# Recognizing a mixed acidic and aromatic surface on a DUF1801 protein

A surface that mixes charged groups with exposed rings poses a double problem: a binder must cover the nonpolar parts while replacing the water it strips from the polar ones. This site, on a DUF1801 domain-containing protein from Cryobacterium, combines an acidic loop, aromatic strands, scattered basic side chains and the end of a helix.

The target sequence, possibly one domain of the protein: MHLTSTLTSAPTEFHVDAPAIATVAAAAAAKPTTIAEYVAVPAEPLATVVGLLRDKFDLALPETSTELWHGHPVWLDDDLPVAGFKAYPTFVTVLFWRGQAITDDSGKLNASGSAEMSEYKLKSVDDFDSDLFDVWLQQVRELEAA

The starting 68-residue minibinder: MKKLTEEEYLALAKLLYEVVIGPYYSDFEEMSEEAYALEKYLLKKFSLKQRRRIKRIAYRMYKRSQQQ

The predicted pose of the binder on its target:
Amino acid sequence: MHLTSTLTSAPTEFHVDAPAIATVAAAAAAKPTTIAEYVAVPAEPLATVVGLLRDKFDLALPETSTELWHGHPVWLDDDLPVAGFKAYPTFVTVLFWRGQAITDDSGKLNASGSAEMSEYKLKSVDDFDSDLFDVWLQQVRELEAA
Amino acid sequence: MKKLTEEEYLALAKLLYEVVIGPYYSDFEEMSEEAYALEKYLLKKFSLKQRRRIKRIAYRMYKRSQQQ
Repeated sequence: MHLTSTLTSAPTEFHVDAPAIATVAAAAAAKPTTIAEYVAVPAEPLATVVGLLRDKFDLALPETSTELWHGHPVWLDDDLPVAGFKAYPTFVTVLFWRGQAITDDSGKLNASGSAEMSEYKLKSVDDFDSDLFDVWLQQVRELEAA
Repeated sequence: MKKLTEEEYLALAKLLYEVVIGPYYSDFEEMSEEAYALEKYLLKKFSLKQRRRIKRIAYRMYKRSQQQ
């Protein structure tokens, strides 16, 4: 890919060559550092899901900044996290940091085990209801404006 | 409602960072009973404005830890 190597001098320190250890080292070195890199990692069906989530959150939360927290996408309003998601091998968890203050007529938002947060898990694009996310995210905006 | 000094805000933020935000909020993991109890205590004792200030300081501590 790159025409010129920017590698430092060849490392001579500890080298682990076992397949499992090499796999772990390669994964650590290849960890995403941006949301764009992050959403490119999952395989289908989750690749479509995380792309839709990123696009929906960017559109619905225009006054936020974004970061990776422990390697996972988070949208922040005034340095406070408001929404994010984490891709697991077989599902994606959406987290709303003040999600227990969201009125959810669908019954799909669940308390995340905290006193303020809620979560929703998606296994495929069929679990992504664009209008429902708009209803939830409108309330996220209202909570942060209050 | 108790008025908080700047030192008290910092102390509560450090506690929240060490017990809850570092281990759990940013990892999407289920909280321990101790982390959940602290979060409920803050909900009971402090206003939303106070809790948001405590959390903002604690999240700034978290962000600094990620820059290493």

All structures and binding outcomes here come from computation, not experiment.

At the start, the binder's loop around Y25 to F28 meets target W69, H70, K86, L95 and W97. Its second helix lies against target S114 to E116, and its third presents basic side chains to target E67, D78, D79, E116 and E144. Every edit is to the binder, and each mutant is built from and compared with the current lead, the best design so far.

## D27→L, L43→T, R51→N and R56→H

This mutant is predicted to impair binding, and it yields no reliable pose. In the current lead, binder R56 pairs with target D78, while D27 rests on target H70 and L43 on target A115 and E116. Losing the charge pair may matter, but the edits cannot be separated.

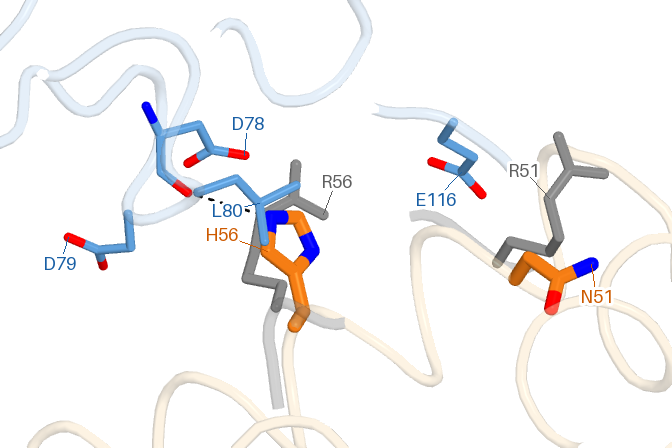
R56→H and R51→N, with old side chains in gray, new ones in orange and target D78, D79, L80 and E116 in blue. Dashes in these pictures mark polar contacts in a single prediction; the discussion ignores those that don't recur across predictions.

## D27→H, Y36→F, E39→R and R56→E

The calculation strongly disfavors this combination and cannot place it with confidence. Binder E39 normally hydrogen-bonds to the backbone of target A115, and R56 faces target D78. Both charges are reversed, and repulsion between E56 and the target's acidic loop is one plausible cost.

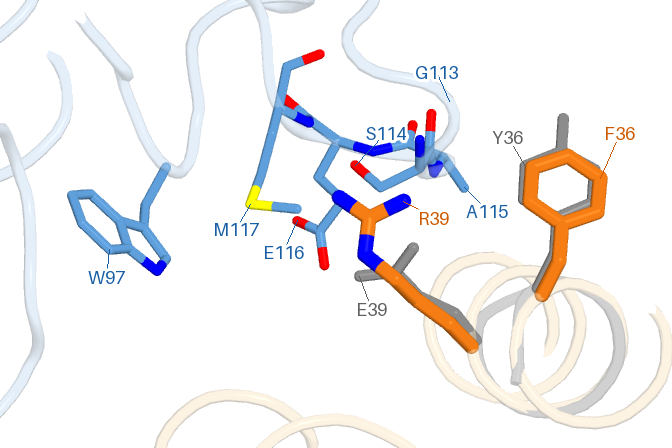
E39→R and Y36→F laid onto the earlier design's pose, with target W97 and G113 through M117.

## E29→T and Y62→N

These edits are predicted to be tolerated, without gain, so the starting design remains the lead. Binder E29 is peripheral. Y62 covers target W69 and hydrogen-bonds to target H70, whereas N62 only grazes H70. Binder Q66 picks up contacts with both target residues, which may compensate.

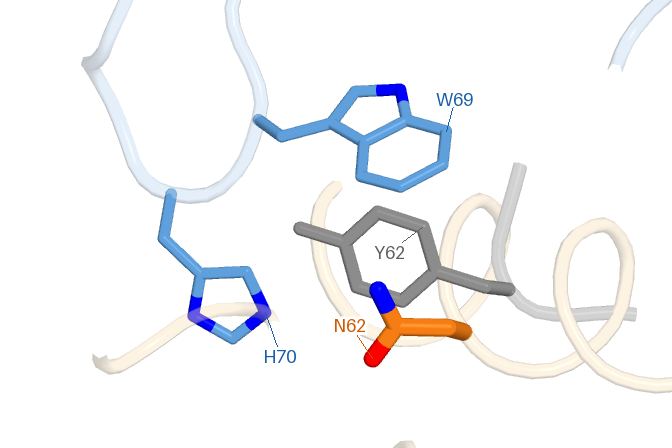
Y62→N beside target W69 and H70.

## F28→D and Y59→F

Predicted binding is essentially unchanged, and the pair is not kept. Binder F59 covers target W69, L80 and P81 as tyrosine does, suggesting that the hydroxyl is dispensable. D28 abandons the ring's packing around target L95 and W97, but the pose shifts, and new salt bridges to target D77 and D78 may offset that loss.

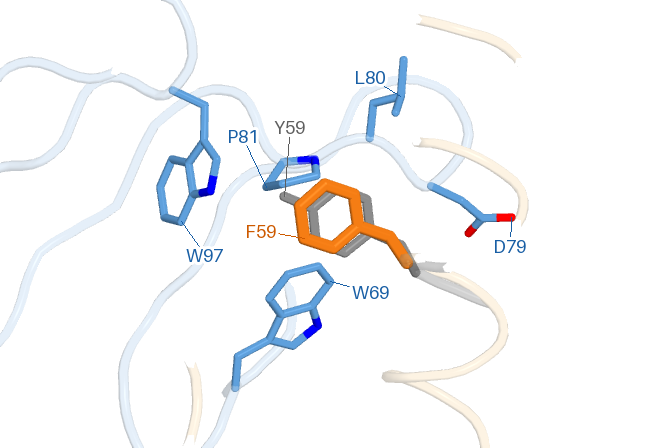
Y59→F with target W69, D79, L80, P81 and W97.

## F28→D, M31→V, Y36→F and L43→A

The calculation is indifferent to this set, leaving the lead in place. Binder D28 and V31 have no persistent partners, A43 only brushes target A115, and F36 lies on target G113 and S114. The binder resettles with Y25 against target W69 and L95, perhaps replacing some lost packing.

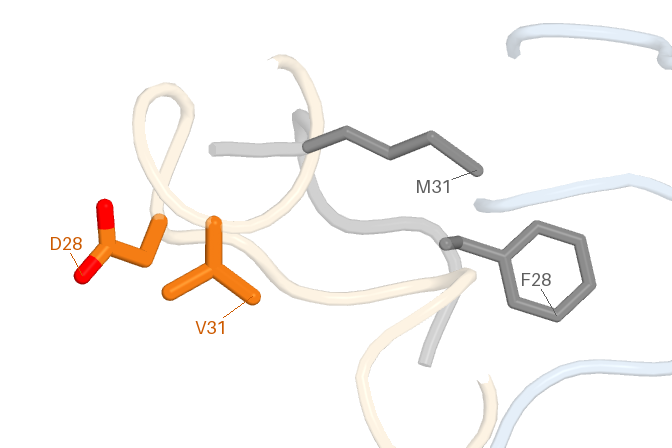
F28→D and M31→V, with the old binder laid onto the new pose and no target residue near enough to draw.

## D27→E

This single edit is predicted to improve binding and is carried forward. Binder D27 rests against target H70, whereas E27 hydrogen-bonds to target W97 and touches M117. Since the charge is the same, the gain probably comes from the extra methylene, which lets the carboxylate reach the indole in this loop arrangement.

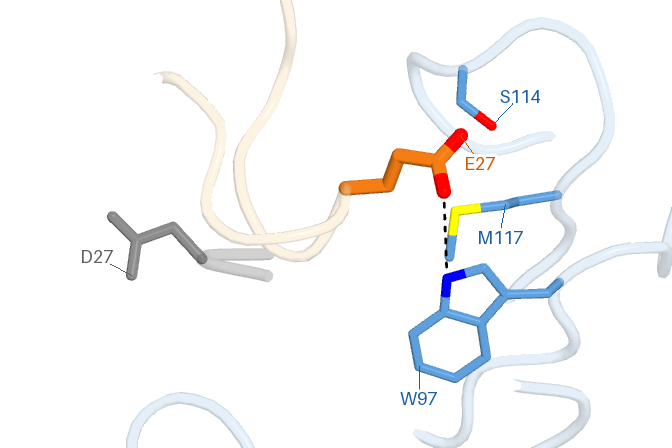
D27→E with target W97, S114 and M117, the old binder laid onto the new pose.

## R56→I

Isoleucine here is predicted to be severely damaging. It preserves packing against target L80 but loses arginine's salt bridge to target D78 and its hydrogen bond to that residue's backbone. Nonpolar contact alone appears to be a poor substitute at the edge of an acidic loop.

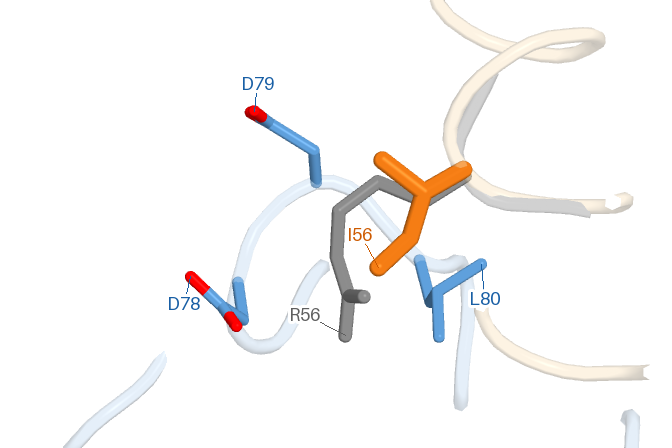
R56→I beside target D78, D79 and L80.

## A35→G and K55→Q

The pair is disfavored by the calculation. Binder K55 forms a salt bridge with target E116, which Q55 replaces with a hydrogen bond. Position 35 has no lasting target contact either way, but glycine can destabilize a helix, so either edit could be responsible.

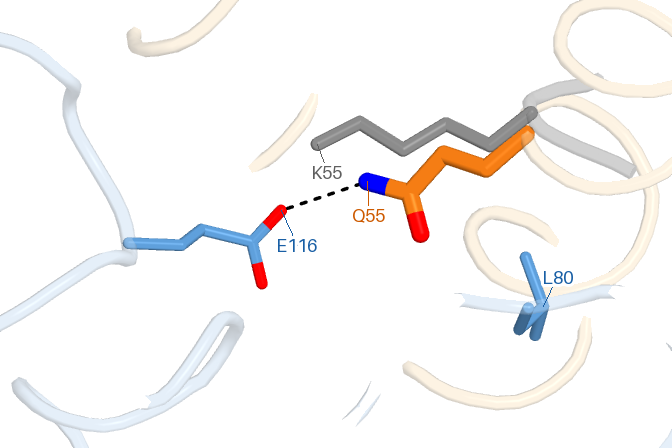
K55→Q near target L80 and E116.

## F28→D, M31→V, Y36→F and L43→A, with E27 present

On the current lead, this set is predicted to impair binding greatly, and no dependable pose emerges. It removes the F28 ring from target H72, V74, L95 and W97 and trims side chains facing target G113 to E116. The same edits are neutral with binder D27, so their effect depends on that neighbor.

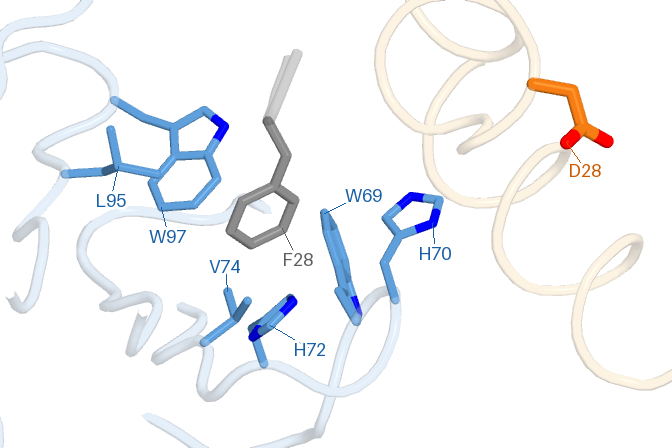
F28→D laid onto the earlier design's pose, with target W69, H70, H72, V74, L95 and W97.

## R52→K and K55→Q

Together these edits are predicted to be advantageous, and the mutant becomes the current lead. Binder R52 forms a salt bridge with target E144; K52 instead hydrogen-bonds to the backbone of target L143, E144 and A146. An ammonium group suits the free carbonyls at a helix end.

Binder Q55 now hydrogen-bonds to both target R98 and E116, as an amide can both accept and donate. Its earlier pairing with A35→G fares differently, but neither mutant isolates it.

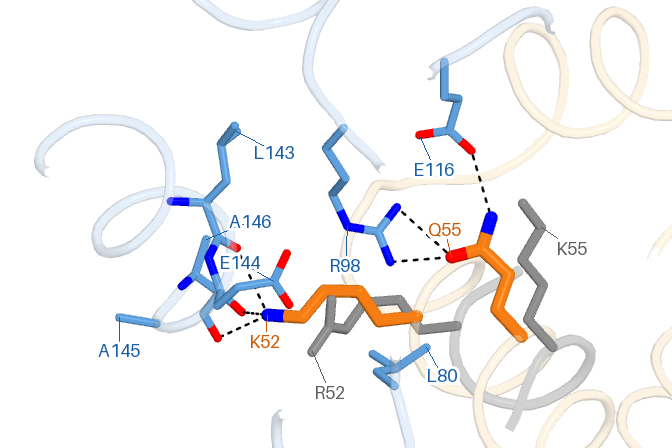
R52→K and K55→Q with target L80, R98, E116 and L143 through A146.

## K52→N

The calculation heavily disfavors asparagine. Binder N52 still touches target L80 and bonds to the L143 backbone, and it adds a hydrogen bond to target R98, but the bonds to target E144 and A146 disappear. It probably lacks the length and charge to cap the helix end.

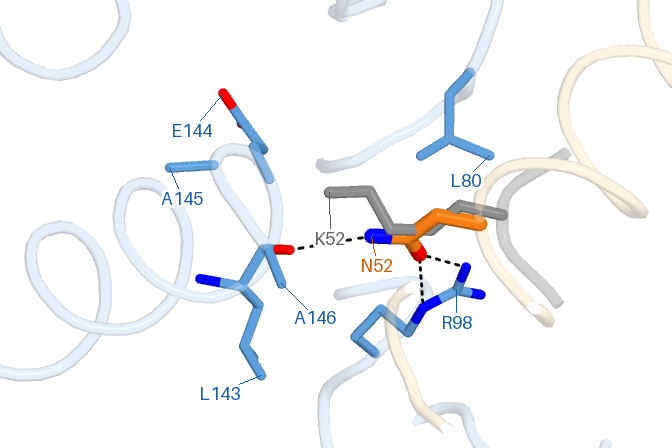
K52→N with target L80, R98 and L143 through A146.

## E39→D, L43→E, F46→K and Q55→F

A large loss of binding is predicted for this mutant. The shorter binder D39 loses the bond to target A115, E43 leaves target E116, and F55 cannot hydrogen-bond to target R98 or E116. Position 46 stays off the interface. The pose shifts and binder M31 and Y36 lose packing too, suggesting a wider detachment from this target loop.

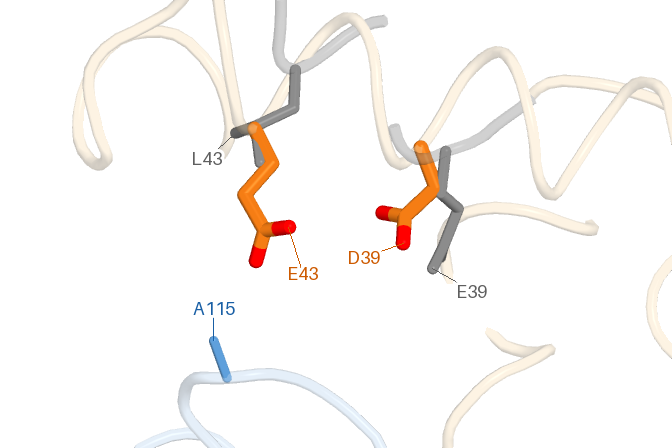
L43→E and E39→D near target A115, the old binder laid onto the new pose.

## Y25→M, E39→F, Q55→N and R60→L

These edits are predicted to be highly damaging. Without a trustworthy pose, only the old contacts offer clues. The mutant removes a ring from target W69, a hydrogen-bond partner from target A115 and a positive charge from target D78 and D79, and it shortens the amide linking target R98 and E116.

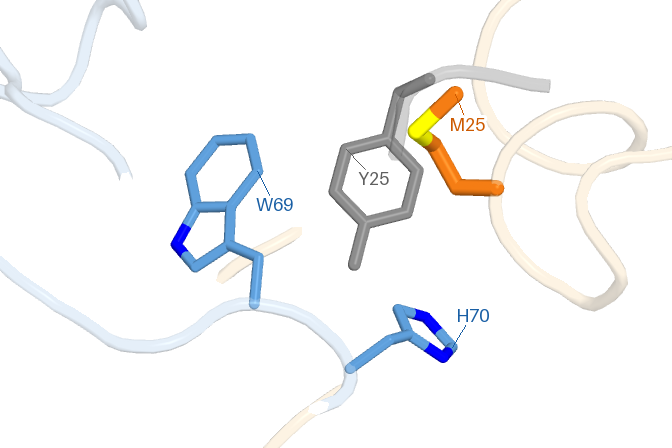
Y25→M laid onto the earlier design's pose, with target W69 and H70.

## R56→W

Tryptophan is predicted to impair binding sharply. Binder W56 retains packing against target D78 and L80, and even the hydrogen bond to the D78 backbone, but forms no salt bridge. Read alongside R56→I, this points to positive charge as the property that matters here.

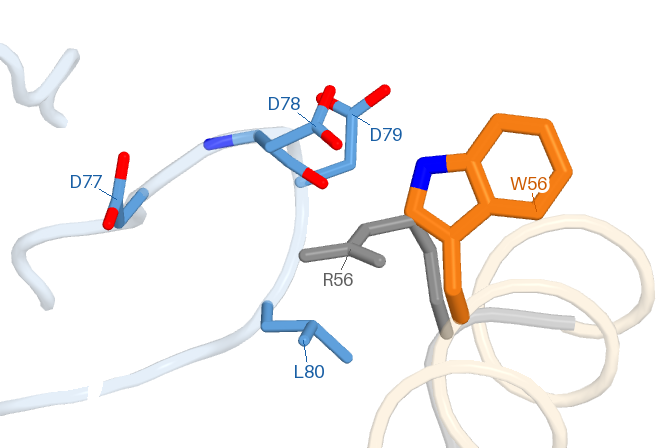
R56→W beside target D77, D78, D79 and L80.

## E27→Q, K40→E, K52→D and Y59→F

This combination is strongly disfavored by the calculation, and its pose is uncertain. K52→D is a likely contributor, since a carboxylate cannot donate to the target carbonyls that lysine engages. Binder E27, which in the current lead bonds to target H70, also loses its charge, while K40 is marginal and Y59→F is tolerated in an earlier pair.

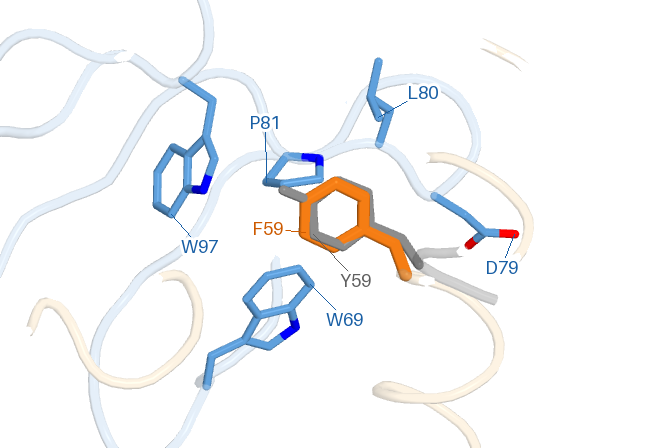
Y59→F with target W69, D79, L80, P81 and W97.

## Y24→S, S26→E, E27→D and F28→D

The calculation favors this remodelled loop, and all four edits pass into the current lead. Binder D27 and D28 each form a salt bridge with target K86, which F28 only packs against. D27 also lies on target L95 and W97, and D28 hydrogen-bonds to target Y88. E26 keeps contact with target H70 but loses serine's hydrogen bond, and S24 hardly reaches that residue.

Pairing with the target's lysine plausibly explains the gain, although no edit is isolated, and F28→D brings no benefit in its earlier combinations.

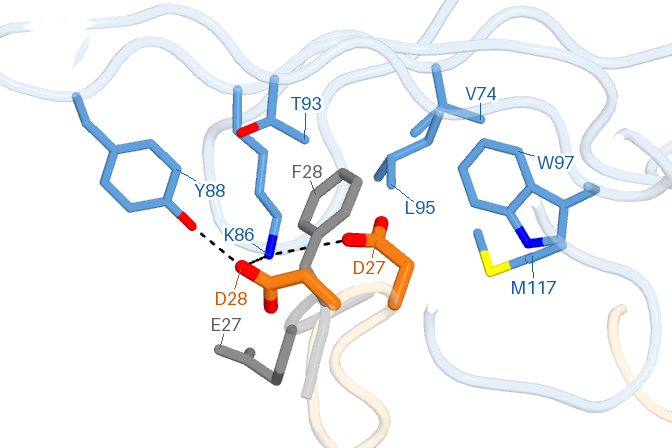
E27→D and F28→D with target V74, K86, Y88, T93, L95, W97 and M117.

## K52→R and Q55→E

Predicted binding is badly impaired by this pair. Binder R52 bonds to the backbone of target A146 but no longer to that of L143 or E144. E55 gains a salt bridge to target R98 yet sits near the like charge of target E116. Poorer capping and repulsion may both contribute.

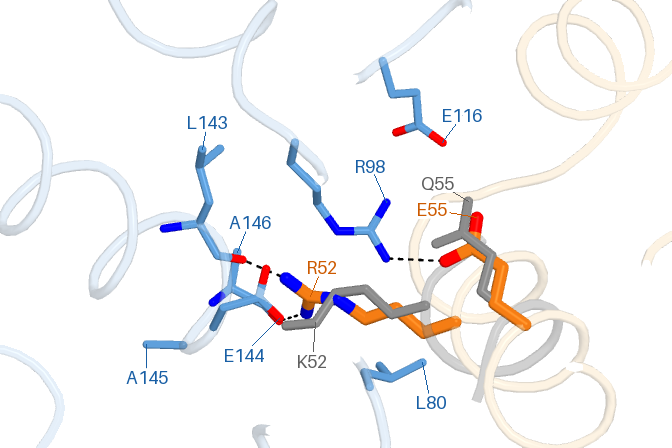
K52→R and Q55→E with target L80, R98, E116 and L143 through A146.

## D27→E, Y36→F, L48→E and K52→R

This mutant is predicted to be damaging. Binder E27 loses the salt bridge to target K86, and R52 trades its backbone bonds for a salt bridge to target E144. F36 packs as tyrosine does, while E48 exchanges packing for a charge pair with target R98. The new pairs apparently fail to repay the losses, and the earlier benefit of D27→E may not transfer to the remodelled loop.

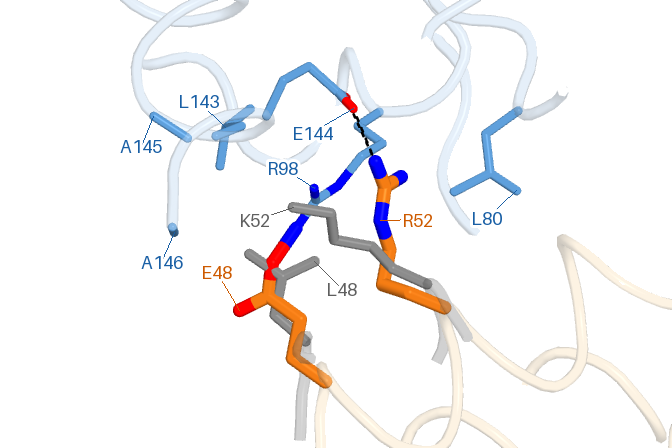
K52→R and L48→E with target L80, R98 and L143 through A146.

## K63→R

Arginine is predicted to be tolerated but offers no advantage, so lysine stays. Both side chains form salt bridges with target E67 and D79 and lean on target W69, suggesting that either cation can serve here.

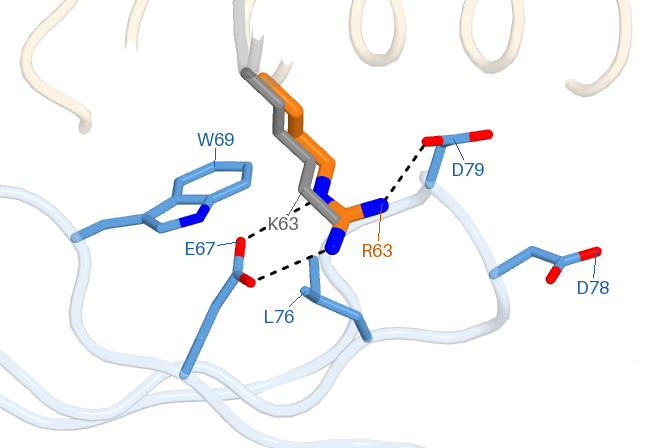
K63→R with target E67, W69, L76, D78 and D79.

## The resulting design and what the site asks for

The best design overall carries Y24→S, S26→E, F28→D, R52→K and K55→Q, with position 27 back at aspartate. It is predicted to bind far better than the starting design, and its interface is modelled with confidence.

The final sequence: MKKLTEEEYLALAKLLYEVVIGPSYEDDEEMSEEAYALEKYLLKKFSLKQRKRIQRIAYRMYKRSQQQ

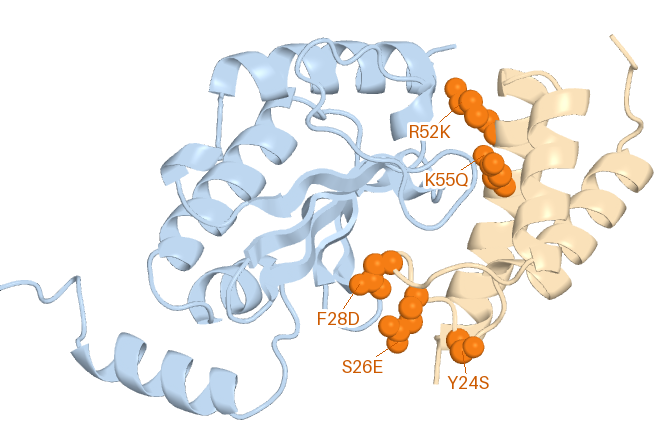
The final complex, with the target in pale blue, the binder in pale orange and side chains that differ from the start as orange spheres.

The predictions favor a basic third helix, with the clearest evidence at binder positions 52 and 56: lysine for the carbonyls at the target's helix end, and arginine for target D78. Binder R60 and either lysine or arginine at 63 extend the charge pairing. A neutral glutamine at 55 fits between target R98 and E116, and an aromatic ring at 59 covers target W69, L80 and P81.

In the binder's loop, the favored arrangement sets aspartates at 27 and 28 against target K86, with Y25 engaging target W69, H70 and W97. Binder Y36, E39 and L43 lie along target S114 to E116. Support for both regions comes largely from combined edits.

The predictions argue against uncharged replacements at binder position 56 and short or acidic ones at 52. Less directly, they disfavor arginine at 52, an acid or a ring at 55, and replacing E39. They also caution against moving loop edits between designs unchecked, since the same edits can be neutral beside one neighbor and costly beside another.